Engineer: The target is PRTRC system protein C, from Gammaproteobacteria.

Target sequence: MQTINLLRRTFKIGSAIVDDPVPGLPLETAQQILSATYPQVRWTTLYETDGLLVGNTLQYEFLIPPVKTNG

Starting minibinder: SNFERARRERIIQLIRRLFASMVEELEEEGNDEAIEELIKDYNEIMRIVKKNGGDIAAIIRKFERMVERLAEDHPDLAEKIEAVIEELRELQ

Co-folded model of the target and the binder:
Amino acid sequence: MQTINLLRRTFKIGSAIVDDPVPGLPLETAQQILSATYPQVRWTTLYETDGLLVGNTLQYEFLIPPVKTNG
Amino acid sequence: SNFERARRERIIQLIRRLFASMVEELEEEGNDEAIEELIKDYNEIMRIVKKNGGDIAAIIRKFERMVERLAEDHPDLAEKIEAVIEELRELQ
Repeated sequence: MQTINLLRRTFKIGSAIVDDPVPGLPLETAQQILSATYPQVRWTTLYETDGLLVGNTLQYEFLIPPVKTNG
Repeated sequence: SNFERARRERIIQLIRRLFASMVEELEEEGNDEAIEELIKDYNEIMRIVKKNGGDIAAIIRKFERMVERLAEDHPDLAEKIEAVIEELRELQ
């Protein structure tokens, strides 16, 4: 049985699910750190209301604008 | 405004504390089905909070349905929810 933890955060970036790099720190700090690996997140803003329980953690999804192509 | 932001943060605090307590009790029981239902309830409530600046009346109606669902088998959880409903009415 998996333990639900409303204090443990995960972040969804496209298809990637990554663990919280800075537990207990503001979402803005986590976003800054994640932007080093995922630059597409730097143009977004997360709010506490964006956290939903997925699996056993609070998951925050970065809503990345689609890149438009004329293909 | 700062007042609306503080009120919204208070609502989120109440919800998270309530659900953490309820989930903890259900985990001690090993009642995975009840926990799965609470996960769905939490996510529905948080979507209401996000939409339209946190419609407190809609949140209360959702909690009232949860009380009805839980009253027979988990009256202690229903009591916790009723206490939060009372706090939410004071924030309207």

Analyst: Every structure and binding outcome here is a computer prediction, not a measurement.

Engineer: Do the binder swaps R17G, E24D and K50R together weaken or strengthen predicted binding?

Analyst: They weaken it. R17G removes a side chain from the first helix and E24D shortens an acid there, while K50R keeps a positive charge in the second. Glycine tends to destabilize helices, but neither the start nor this variant docks reliably, so no contact explains the loss.

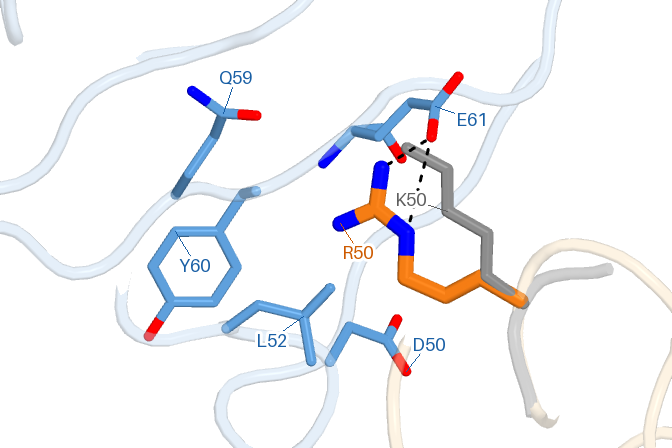
Binder swap K50R by target D50, L52 and Y60, with the old binder overlaid on the new pose, the old side chain gray, the new one orange and target residues blue. Dashes in these pictures mark polar contacts in a single prediction; the discussion ignores those that don't recur across predictions.

Engineer: Is a variant with F19Y, A20S and N43E predicted to bind worse than the working design, which is still the start?

Analyst: Yes, worse. The first helix gains hydroxyl groups at 19 and 20, and the second gains a negative charge at 43. The binder's placement remains uncertain, and the swaps' effects can't be separated.

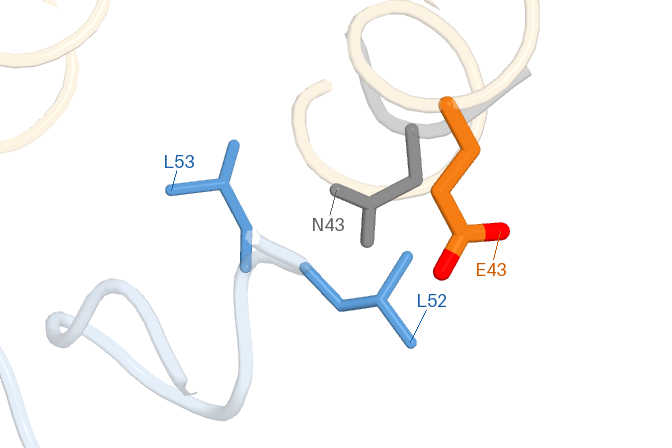
Binder swap N43E, with target L52 and L53.

Engineer: Should R8L with E27I be considered a gain-of-binding variant?

Analyst: No, it is predicted to lose binding. Both swaps turn charged residues in the first helix into hydrophobic ones. Such side chains generally help when they have somewhere to bury themselves, and no dependable fit against the target emerges.

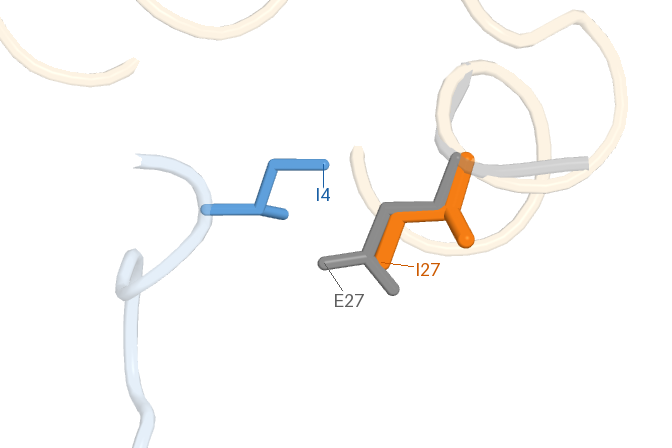
Binder swap E27I and target I4, with the old binder overlaid on the new pose.

Engineer: How would binding shift if the binder took on V23L and D32M?

Analyst: It is expected to stay about the same. V23L enlarges a hydrophobic residue in the first helix, and D32M removes a charge from the second. The docking is still unresolved, and neither swap is kept.

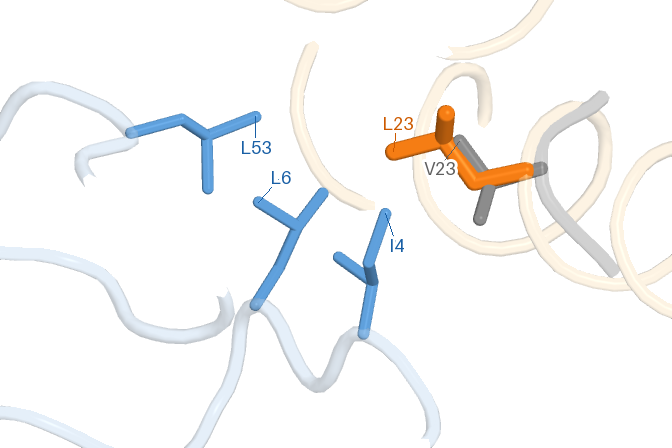
Binder swap V23L, with target I4, L6 and L53.

Engineer: Does A20K weaken or strengthen binding?

Analyst: Neither; predicted binding is about steady. Where the first-helix alanine had no trustworthy placement, the lysine rests against L6 in a target loop. Its long carbon stem can suit a leucine neighbor, but the contact brings no clear advantage, so alanine stays.

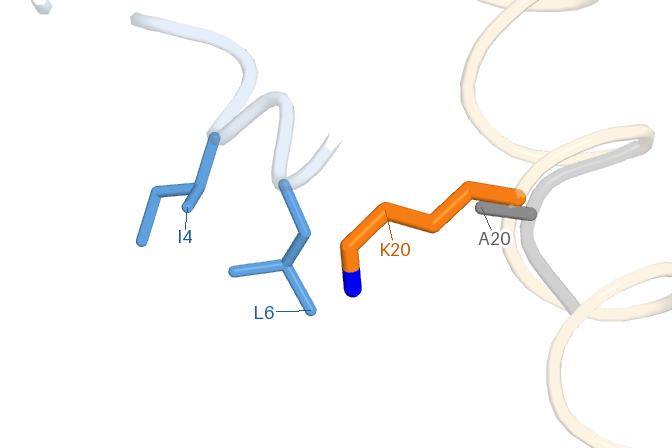
Binder swap A20K, with target I4 and L6.

Engineer: Is the variant with R8H and N43S expected to be a worse binder than the working design?

Analyst: Yes, worse. Both side chains get shorter, and position 8 in the first helix loses most of its charge. With no credible bound arrangement before or after, the cause stays open.

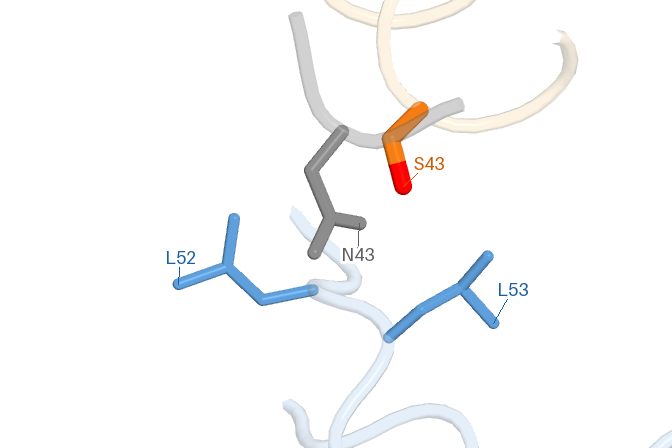
Binder swap N43S, with target L52 and L53.

Engineer: Does R16I count as a gain-of-binding swap?

Analyst: No, the prediction is a loss. Isoleucine puts a branched hydrocarbon in the first helix where arginine offered charge and hydrogen bonding. The swap comes alone, so position 16 may prefer a polar residue, though the docking is too uncertain to identify a partner.

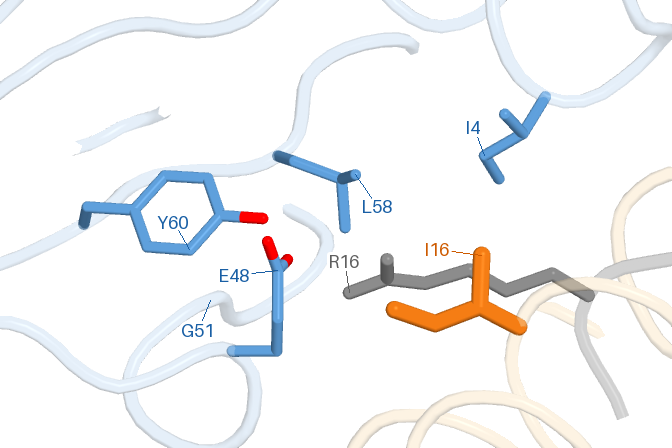
Binder swap R16I, with target E48, L58 and Y60.

Engineer: What would V23M, I39W and N43M together do to binding?

Analyst: It would likely weaken. The swaps add hydrophobic bulk to both helices, most of all at 39. Crowding is conceivable, but there is no reliable complex to show it.

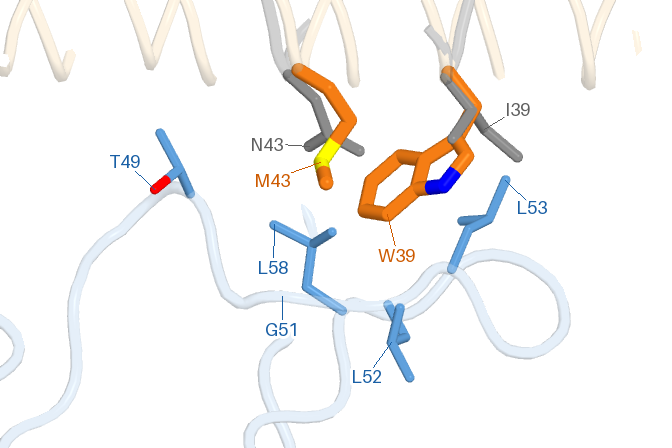
Binder swaps I39W and N43M by target L52, L53 and L58, with the old binder overlaid on the new pose.

Engineer: Does pairing N43M with M46E weaken or strengthen binding?

Analyst: It weakens it in the prediction. The second helix gains a methionine at 43 and trades the one a turn away for an acid. This variant also finds no definite seat on the target, and either swap could be responsible.

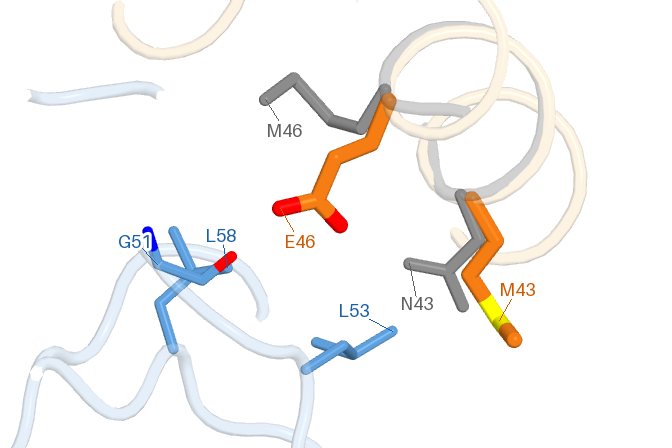
Binder swaps N43M and M46E by target G51, L53 and L58, with the old binder overlaid on the new pose.

Engineer: Is the I39L variant predicted to be worse than the working design?

Analyst: Yes, worse. Leucine keeps the size and hydrophobicity of this second-helix residue and only moves its branch point. Shape may therefore matter here, but neither version is placed well enough to say how.

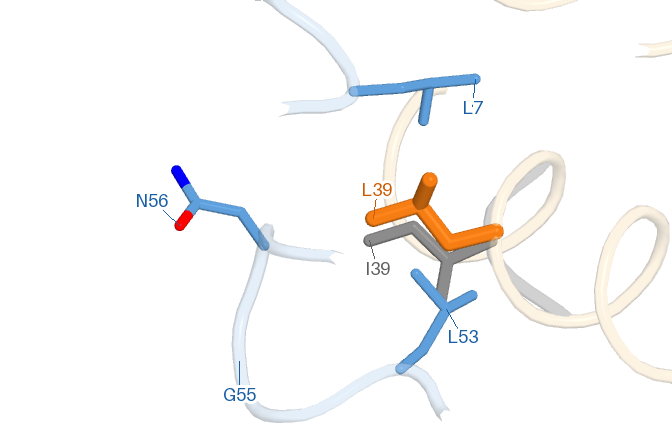
Binder swap I39L by target L53, G55 and N56, with the old binder overlaid on the new pose.

Engineer: Should N43W be considered a gain-of-binding variant?

Analyst: No, it is expected to lose binding. A large aromatic ring replaces a small amide, and the docking remains doubtful. Every variant so far that alters binder N43 fares worse, which hints that asparagine suits the position, although only this one changes it alone.

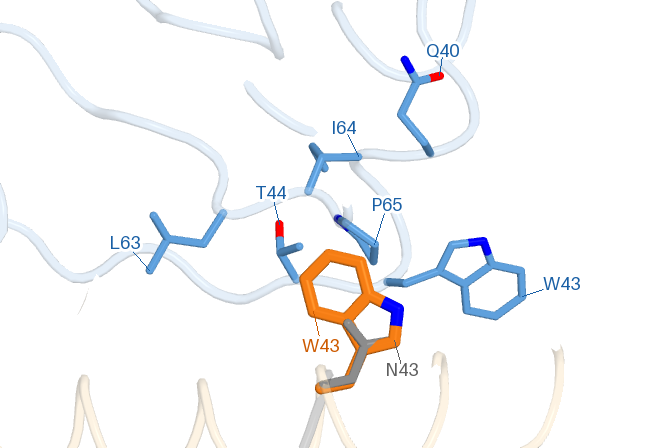
Binder swap N43W by target W43, L63 and P65, with the old binder overlaid on the new pose.

Engineer: How would binding shift with V23E, R47K and K50D?

Analyst: It would probably weaken. A hydrophobic spot on the first helix becomes acidic, while the second keeps its charge at 47 and reverses it at 50. The binder grows more negative, but there are no dependable contacts to tie that to the loss.

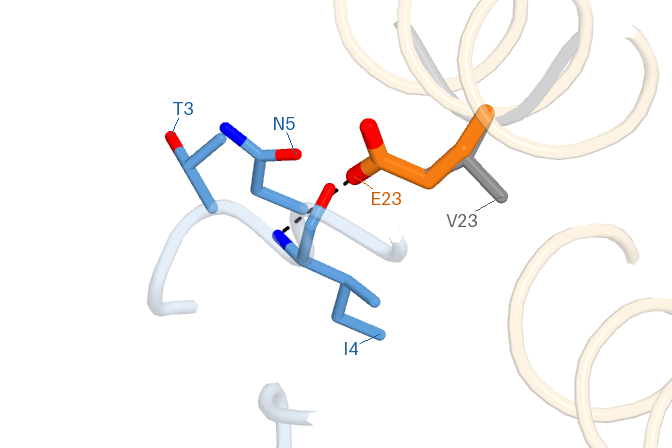
Binder swap V23E by target T3, I4 and N5, with the old binder overlaid on the new pose.

Engineer: Do A6L, R16Q and I35L weaken or strengthen binding?

Analyst: They strengthen predicted binding, and this becomes the working design. The binder now has a credible position on the target. Its Q16 lightly brushes target L7, E48, L58 and Y60, while the new leucines, at 6 in the first helix and 35 in the second, make no lasting contact.

Engineer: Does the glutamine deserve the credit?

Analyst: It isn't isolated, so we can't say. Unlike the isoleucine tried at 16, it keeps a flexible stem and a polar tip, which could suit that mixed patch. The leucines might instead help the binder's own fold.

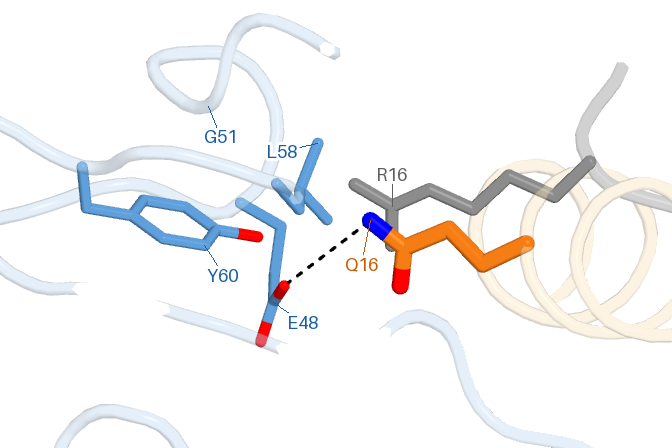
Binder swap R16Q, with target E48, G51, L58 and Y60.

Engineer: Is a variant adding E24N and L38V worse at binding than this working design?

Analyst: No, it is predicted to be better, and both swaps carry forward. Binder E24, in the first helix, hydrogen-bonds to N5 in a target loop, whereas the shorter, neutral asparagine holds no steady contact. Position 38, in the second helix, doesn't engage the target with either residue. The contacts don't explain the gain, but that hydrogen bond appears dispensable.

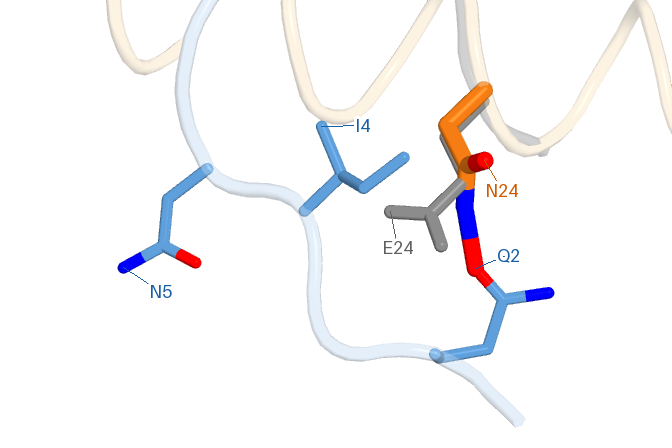
Binder swap E24N, with target Q2, I4 and N5.

Engineer: Should R8E be considered a gain-of-binding swap?

Analyst: No, it is neutral in the prediction. Binder R8 only grazes T49 on a target helix, and glutamate gives up that touch. A charge reversal with so little effect suggests a peripheral position. The working design keeps arginine.

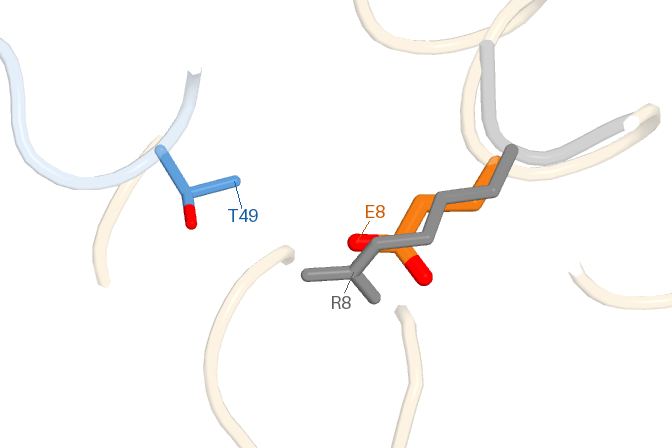
Binder swap R8E, with target T49.

Engineer: How would binding shift if the binder took on I39A?

Analyst: It is predicted to strengthen greatly, and the swap joins the working design. Binder I39 presses against target L53, on a strand, and G55, in the adjoining loop. Alanine keeps only the L53 contact. Over on the first helix, binder Q16 gains a hydrogen bond to target E48.

Engineer: Why would a smaller side chain help?

Analyst: Possibly isoleucine props the binder away from the target, and a methyl group lets it settle, bringing Q16 into bonding range. Alanine also favors helices. That inference fits the earlier losses with leucine and, among other swaps, tryptophan, since neither relieves the bulk, though both come on the starting sequence.

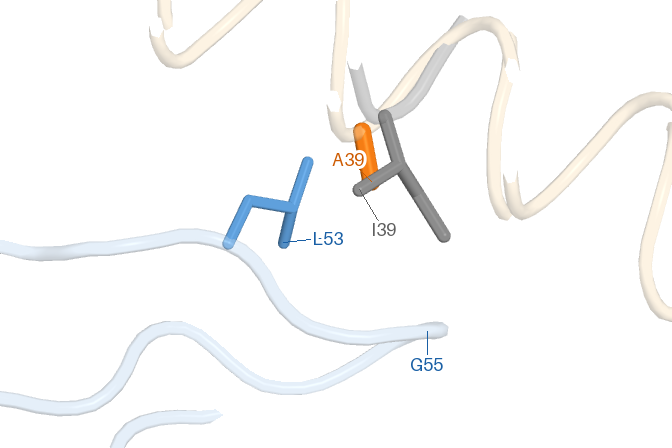
Binder swap I39A, with target L53 and G55.

Engineer: Does Y42Q weaken or strengthen binding?

Analyst: It weakens predicted binding sharply, so tyrosine stays. From the second helix, binder Y42 lies against target L7, L53 and L58. Glutamine still touches L53 and adds a hydrogen bond to its backbone, but loses L7 and L58. Binder N43 also stops packing against L53. The ring probably covers this hydrophobic patch in a way a slim amide can't, and the new bond doesn't compensate.

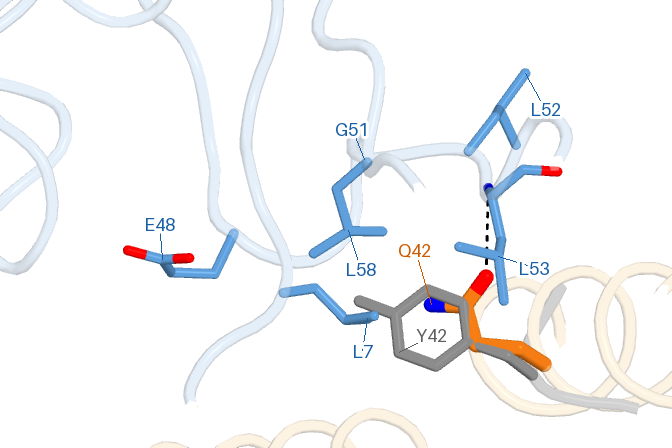
Binder swap Y42Q, with target L7, L53 and L58.

Engineer: Which design comes out best overall?

Analyst: The one carrying A6L, R16Q, E24N, I35L, L38V and I39A. It is predicted to bind far better than the start, with a confidently modelled interface.

Final sequence: SNFERLRRERIIQLIQRLFASMVNELEEEGNDEALEEVAKDYNEIMRIVKKNGGDIAAIIRKFERMVERLAEDHPDLAEKIEAVIEELRELQ

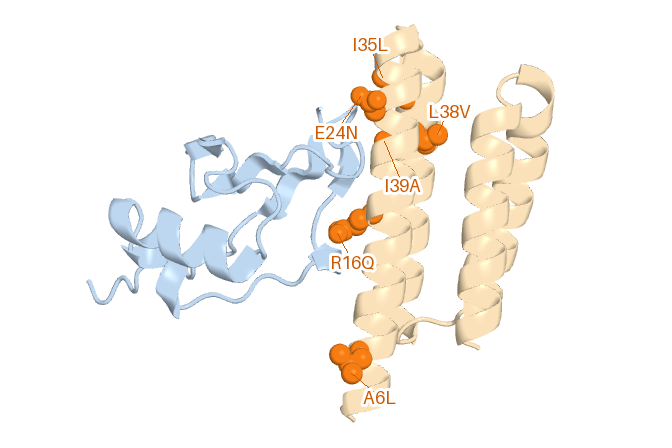
The whole final complex, with the target pale blue, the binder pale orange and side chains that differ from the start as orange spheres.

Engineer: What does this target want from a binder?

Analyst: The predictions favor a second helix that fits closely against the target's leucines. Binder position 42 suits an aromatic ring spanning target L7, L53 and L58, and 39 suits a small residue beside target L53. Binder N43 nestles against target L52 and L53 and hydrogen-bonds to the L53 backbone. Further along, binder M46, V49 and K50 meet target T49, with K50 also forming a salt bridge to target D50.

On the first helix, they favor a polar residue at 16, with glutamine bonding to target E48 and binder I12 lying against target E48 and T49. The target's loops receive the rest: binder R17 meets N5, A20 meets N5, L6 and L7, V23 meets L7 and N56, and E27 hydrogen-bonds to N56. These supporting contacts are mostly untested by single swaps, so their side-chain preferences are less certain.

The predictions argue against isoleucine at binder position 16, bulk at 39, tryptophan at 43 and, most strongly, trading the ring at 42 for glutamine, even with the hydrogen bond it brings.